The target is a copper-transporting P-type ATPase from Pseudomonadota.

Target sequence: MYQLQVENMSCGHCVGSVTKAVQAIDPQAQVQIDLASKRVTVESPAELGAISAAIVEAGFPVTSAQ

Starting minibinder, 85 residues: SEEEERQAYIAGLKQFRRIQRENLRVAQRRLARLTRELAAAIGAGSSGEVIDDLIEKVEQTILTIAITKRTLARIERELREAESQ

All structures and binding outcomes here are computed predictions, and none has been checked by experiment.

## Variant 1: I67T

Under I67T, predicted affinity for the target goes down relative to the starting design, which is the initial reference. I67, on helix 2 of the binder, rests against target P61, and threonine keeps that contact. A smaller, more polar side chain probably makes a poorer partner for the nonpolar proline ring. I67 stays.

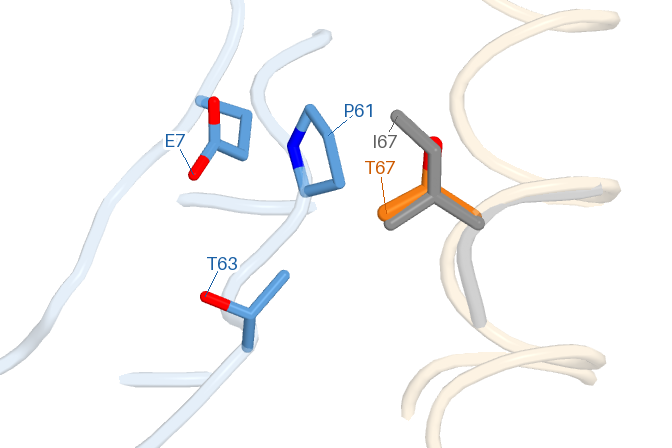
I67T near target E7, P61 and T63, with the old side chain gray, the new one orange and target residues blue. Throughout, dashed lines are the polar contacts of just the one model drawn; the text goes by what most predictions agree on, which may be fewer bonds.

## Variant 2: F16L

Given F16L, the variant is expected to fall far short of the reference in binding the target. F16, on binder helix 1, lies across the target strand at T63, S64 and A65. With leucine, the binder cannot be placed reliably. Leucine is still hydrophobic, so the loss suggests that this version of the interface depends on the ring's broader surface. F16 stays.

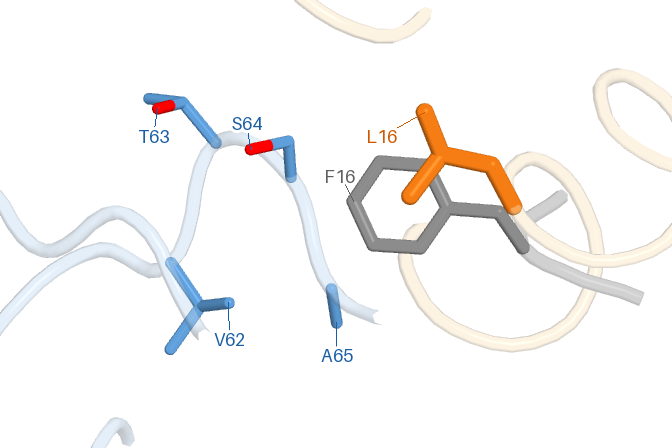
F16L beside target V62, T63, S64 and A65.

## Variant 3: V26R

Modelled binding with V26R worsens. V26, on binder helix 1, sits against V56 and E57 of the target helix, whereas arginine only grazes target A53. Binder F16 picks up target V62 and binder I67 picks up target E7, but target E57 loses its backbone hydrogen bond from binder R30 and its salt bridge with binder R33. The long arginine seems to fit poorly where a compact valine sat, and V26 is kept.

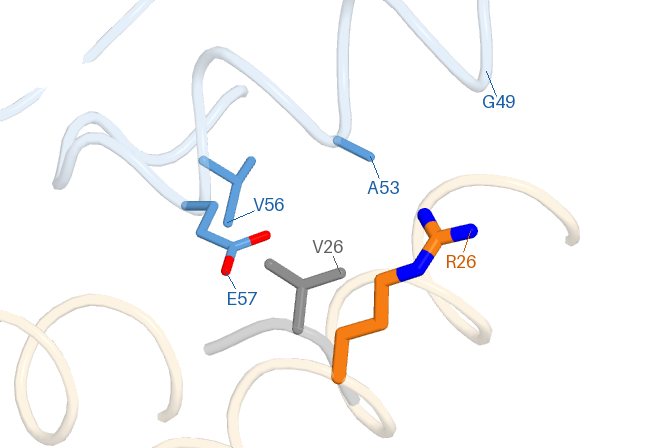
V26R with target G49, A53, V56 and E57.

## Variant 4: Q15L+F16L

With Q15L+F16L in place, the target is predicted to be engaged far worse than by the reference. Q15, on binder helix 1, has no persistent target contact, while its neighbour F16 covers the target strand. No dependable bound arrangement emerges. F16L alone has the same effect, so the added leucine offers no evident compensation. Neither substitution is kept.

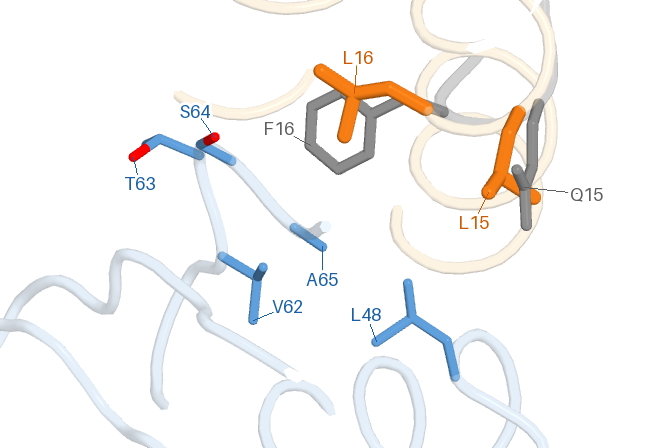
Q15L+F16L with target L48 and V62 through A65.

## Variant 5: Q20N+L63S

Computed binding after Q20N+L63S is far worse than that of the reference. Q20, on binder helix 1, hydrogen-bonds to the backbone of target V62, and L63, on binder helix 2, brushes target N8. The variant's placement is too uncertain to read new contacts. Asparagine is one methylene shorter and may leave its amide out of reach, but the two effects cannot be separated. Both substitutions are dropped.

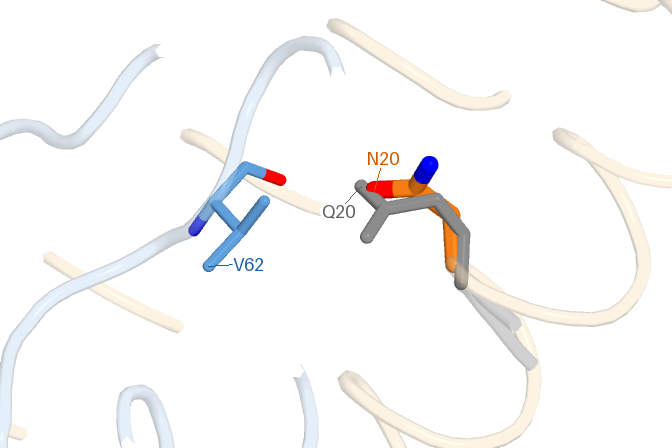
Q20N next to target V62.

## Variant 6: F16L+N23L

Under F16L+N23L, predicted affinity drops sharply. N23, on binder helix 1, hydrogen-bonds to target S52 and lies against target V56. A leucine side chain cannot make that bond, and the binder finds no reliable position. Because F16L is already enough to cause such a loss in this reference, the cost of N23L is unknown. The reference is unchanged.

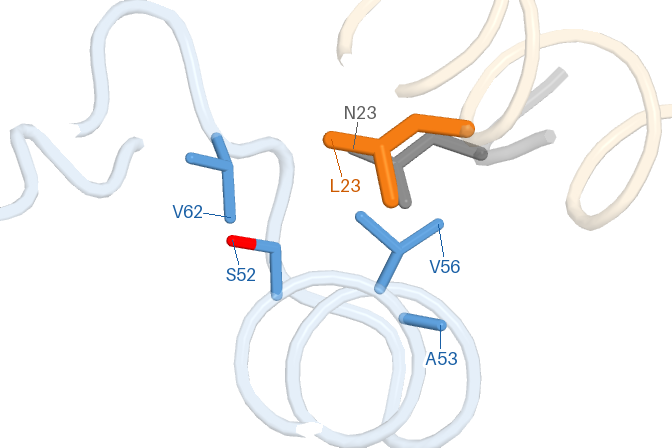
N23L among target S52, A53, V56 and V62.

## Variant 7: R30V

Given R30V, the variant is expected to surpass the reference in binding by a wide margin. R30, on binder helix 1, hydrogen-bonds to the backbone of target E57, and valine instead nestles against that residue. Binder F16 gains target V62, while binder V26 loses target V56 and binder R33 loses its salt bridge to target E57.

A short, rigid side chain may let the helix settle without the cost of ordering a flexible arginine, though the contacts alone do not explain so large a gain. This variant becomes the reference.

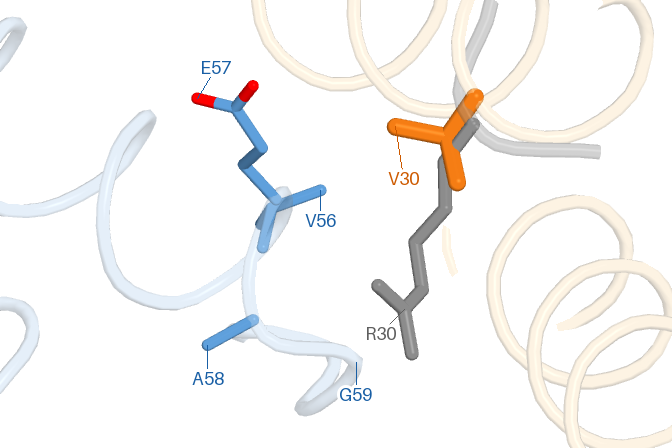
R30V facing target V56, E57, A58 and G59.

## Variant 8: F16L+Q20R

Predicted binding with F16L+Q20R worsens greatly. In the reference, binder F16 covers target V62 through A65, and binder Q20, a helical turn away, bonds to the backbone of target V62. The variant has no trustworthy docked position. Arginine adds length and charge without making up for F16L, and neither substitution is carried forward.

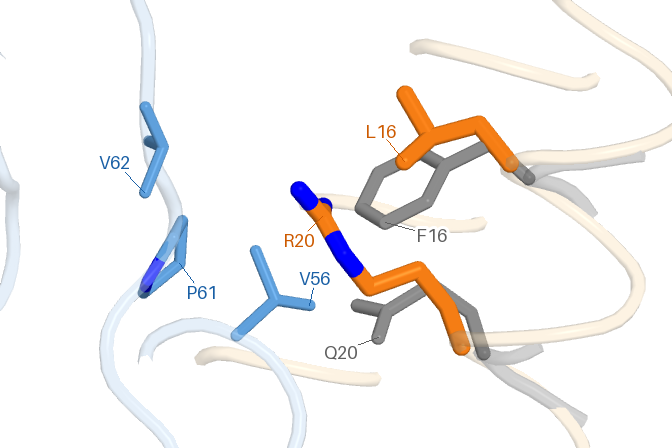
F16L+Q20R with target V56, P61 and V62, the old binder overlaid on the new pose.

## Variant 9: E22R+L63S

With E22R+L63S in place, the target is predicted to be engaged better than by the reference. Neither original residue holds a steady contact in the reference. On binder helix 1, R22 now forms a salt bridge with target E47 and lies along target A50 and A53. On helix 2, S63 lightly meets target N8, and elsewhere binder F16 loses target V62.

Arginine plausibly suits this site by offering a positive tip to the glutamate and an aliphatic stem to the alanines, although neither substitution is tested alone. Both enter the reference, joining R30V.

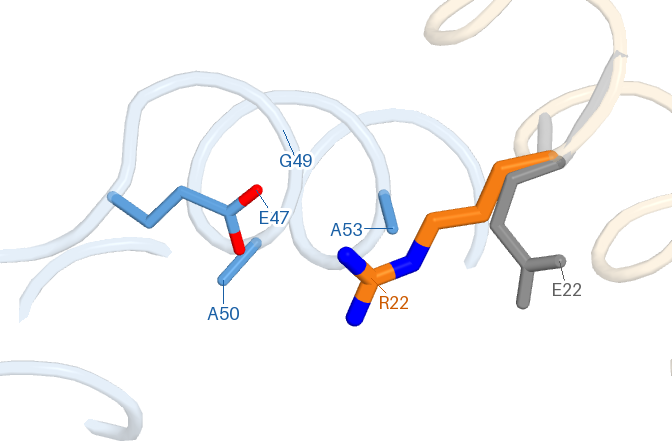
E22R with target E47, G49, A50 and A53.

## Variant 10: I67M

Modelled binding after I67M is much worse than that of the reference. Binder I67 contacts target P61, and methionine keeps that contact while also reaching target E7 and T63. The wider reach does not explain the loss. One possibility is that branched isoleucine fits the proline more snugly than a long, flexible chain does. I67 stays.

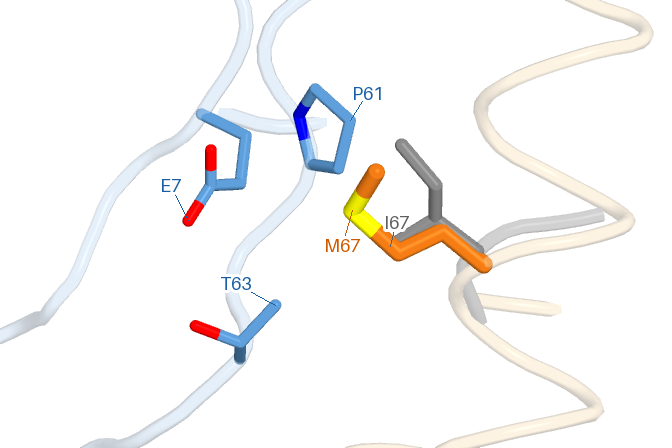
I67M beside target E7, P61 and T63.

## Variant 11: V30R+I67T

Under V30R+I67T, computed affinity goes down. Binder R30 lies against target E57 and recovers its bond to that backbone, while binder T67 still meets target P61. The salt bridge from binder R33 to target E57 returns, as does the contact of binder V26 with target V56. Restoring these interactions is not enough, in line with the earlier single substitutions, which favor V30 and I67. The reference stands.

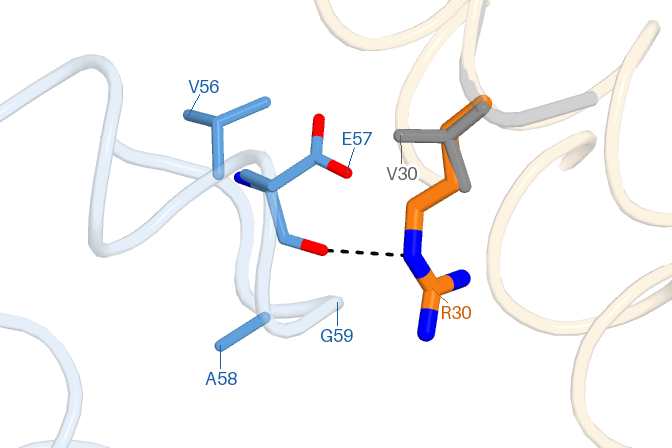
V30R facing target V56, E57, A58 and G59.

## Variant 12: F16D

Given F16D, the variant is expected to fall short of the reference in binding. Aspartate only skims target T63, S64 and A65, probably because it is too short and polar to cover them. Binder I19 gains target A65 and binder R22 gains target G49. Meanwhile, binder N23 loses a hydrogen bond to the backbone of target A53, and binder Q60 loses its packing against target G59. Why the penalty is milder than for F16L earlier is unclear. F16 is retained.

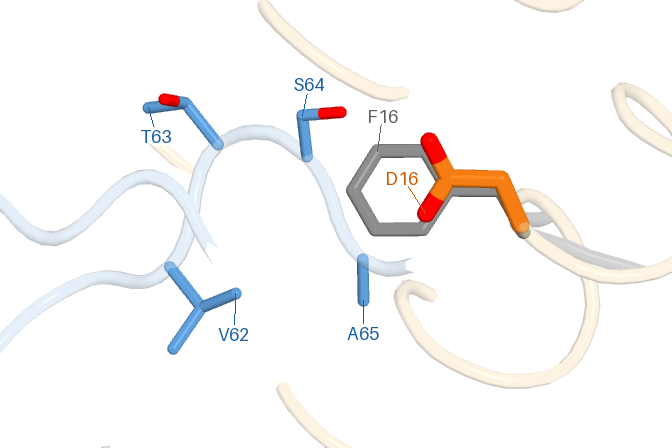
F16D beside target V62 through A65.

## Variant 13: F16I+R22V+I67V

Predicted binding with F16I+R22V+I67V worsens severely. Each substitution shrinks a binder side chain that touches the target: F16 at the strand, R22 at E47 and the nearby alanines, and I67 at P61. The resulting complex is too uncertain to interpret. Reduced packing and removal of the salt-bridging charge may both contribute, and none of the substitutions is kept.

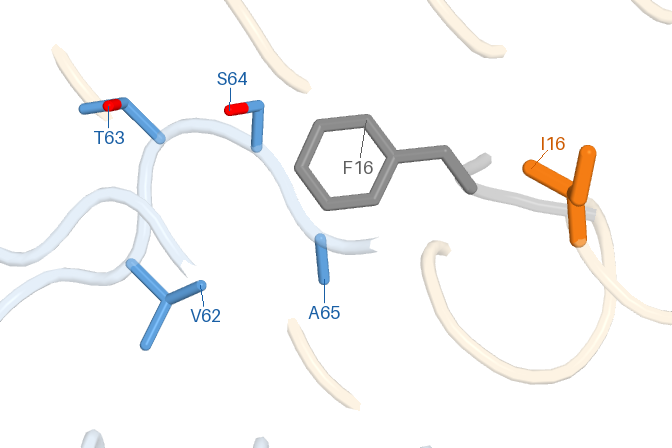
F16I with target V62, T63, S64 and A65.

## Variant 14: I19V+R22Y

With I19V+R22Y in place, modelled engagement of the target is poorer than with the reference. On binder helix 1, V19 keeps target G49 but no longer reaches L48. Binder Y22 keeps target A53 but gives up A50 and the E47 salt bridge. Binder F16 gains target V62, and binder T64 gains a hydrogen bond to the backbone of target G59. These additions apparently do not offset the lost reach and charge, so I19 and R22 stay.

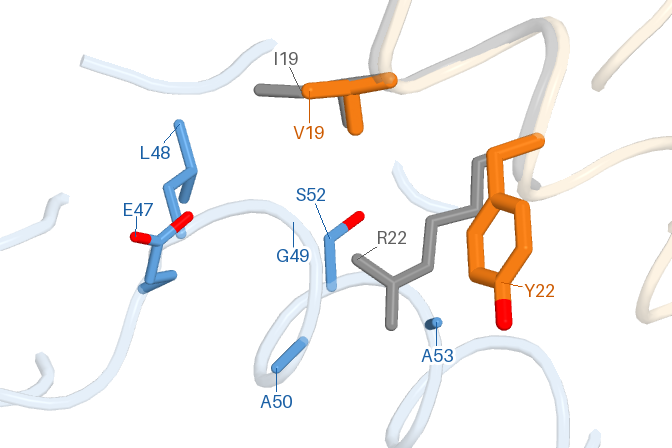
I19V+R22Y with target E47, L48, G49, A50, S52 and A53.

## Variant 15: F16N+K57Q+S63F

Binding after F16N+K57Q+S63F is predicted to be far worse than that of the reference. On binder helix 2, K57 has no regular target contact and S63 just reaches target N8. The variant has no well-defined binding position. A small polar residue replacing binder F16 could uncover the target strand, and a bulky F63 could crowd the target loop, but neither cause is isolated. All three substitutions are discarded.

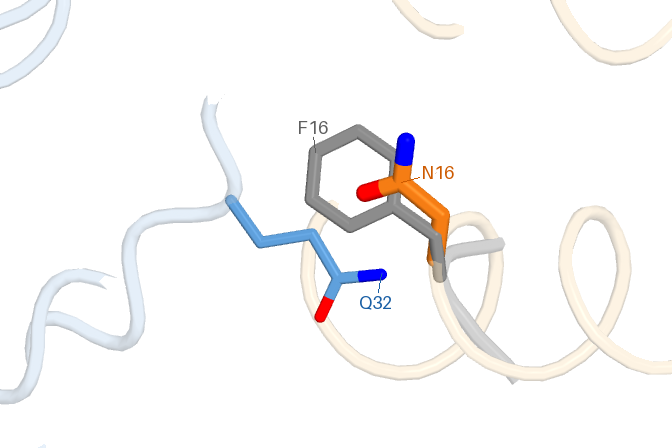
F16N with target Q32, the old binder superimposed on the new pose.

## Variant 16: Q60L

Under Q60L, predicted affinity falls steeply. Q60, on binder helix 2, rests against G59 in a target loop and hydrogen-bonds to its backbone. Leucine loses both interactions and only grazes target N8. Glycine leaves its backbone accessible, which likely favors a partner with an amide over a purely nonpolar one. Q60 stays.

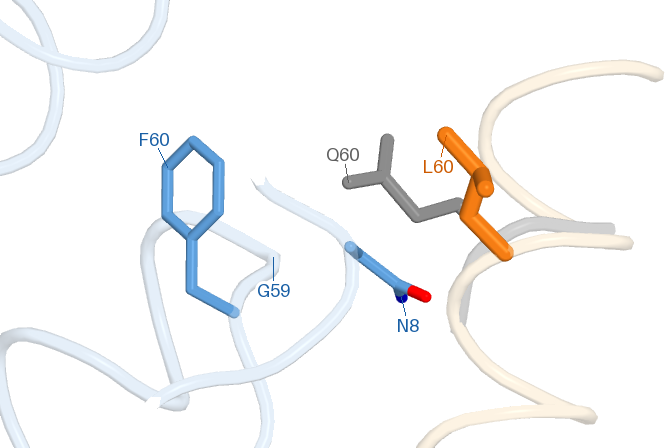
Q60L near target N8, G59 and F60.

## Variant 17: F16I+T64I+I67W

Given F16I+T64I+I67W, the variant is expected to bind far less well than the reference. T64 and I67, a turn apart on binder helix 2, both touch target P61. Enlarging them while removing the binder's F16 ring leaves no credible docking. Crowding around the proline is a possible cause, but it cannot be separated from the change on helix 1. The reference is unchanged.

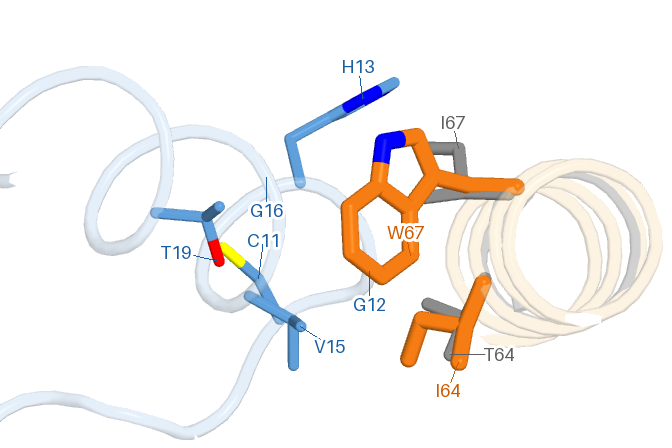
T64I+I67W with target C11, G12, H13, V15, G16 and T19, the old binder overlaid on the new pose.

## Variant 18: F16L+Q20L+T64V

Computed binding with F16L+Q20L+T64V improves. Binder L16 keeps target S64 and A65 but loses T63, and binder L20 trades the backbone hydrogen bond to target V62 for a glancing contact. Binder V64 extends the contact at target P61 to G59 and F60. Elsewhere, binder N23 gains packing against target S52, and binder I19 loses target G49.

Replacing threonine's hydroxyl with a methyl may seat helix 2 better on this largely nonpolar loop, making the ring at binder position 16 less necessary. The gain belongs to the combination, however, since neither Q20L nor T64V is tested alone. All three substitutions are carried forward.

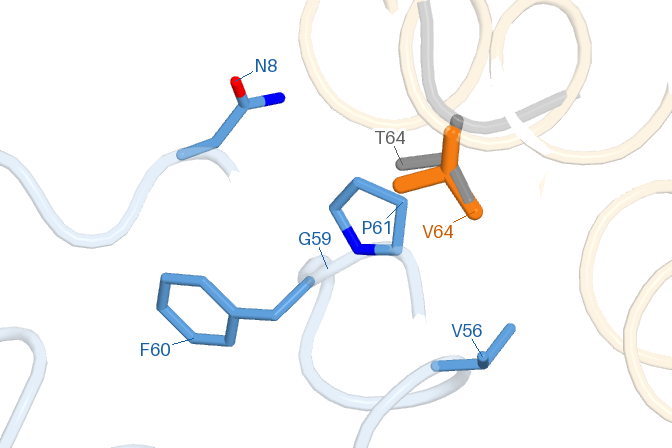
T64V with target N8, V56, G59, F60 and P61.

## Resulting design

Variant 18 is the overall best. It carries F16L+Q20L+E22R+R30V+L63S+T64V and is predicted to bind far better than the starting design, with a confidently modelled interface.

Final sequence: SEEEERQAYIAGLKQLRRILRRNLRVAQRVLARLTRELAAAIGAGSSGEVIDDLIEKVEQTISVIAITKRTLARIERELREAESQ

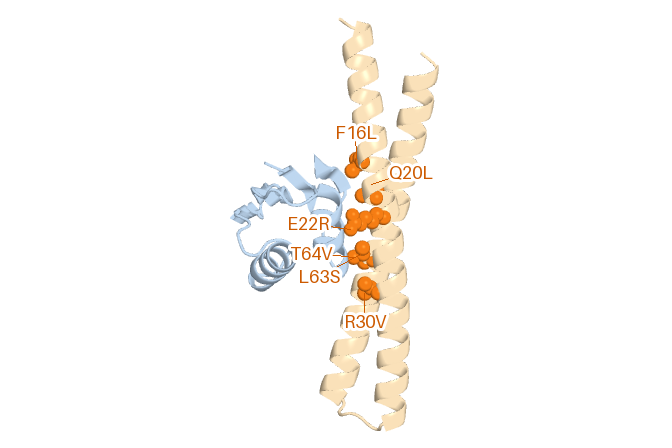
The whole final complex, with the target pale blue, the binder pale orange and side chains that differ from the start as orange spheres.

## What the predictions favor

Along the target helix, the predictions favor compact nonpolar residues on binder helix 1: V26 and V30 against target E57, and I19 against target L48. Arginine is disfavored at binder positions 26 and 30, despite the nearby glutamate. It appears well suited to position 22, where it pairs with target E47 and covers A50 and A53. Binder N23 hydrogen-bonds to target S52 and the A53 backbone, though its importance is not isolated.

On binder helix 2, the clearest preferences are for Q60, whose amide bonds to the backbone of target G59, and I67 against target P61. Leucine at 60 and threonine or methionine at 67 are best avoided. The final model also places binder V64 on target G59 through P61, binder S63 in a hydrogen bond with target N8, and binder T71 against target T63.

At the target strand, the predictions favor a sizeable hydrophobic residue at binder position 16. Phenylalanine is the safer choice, since leucine is favored only alongside Q20L+T64V in a binder already carrying E22R+R30V+L63S. Every variant with aspartate, asparagine or isoleucine there is predicted to bind worse.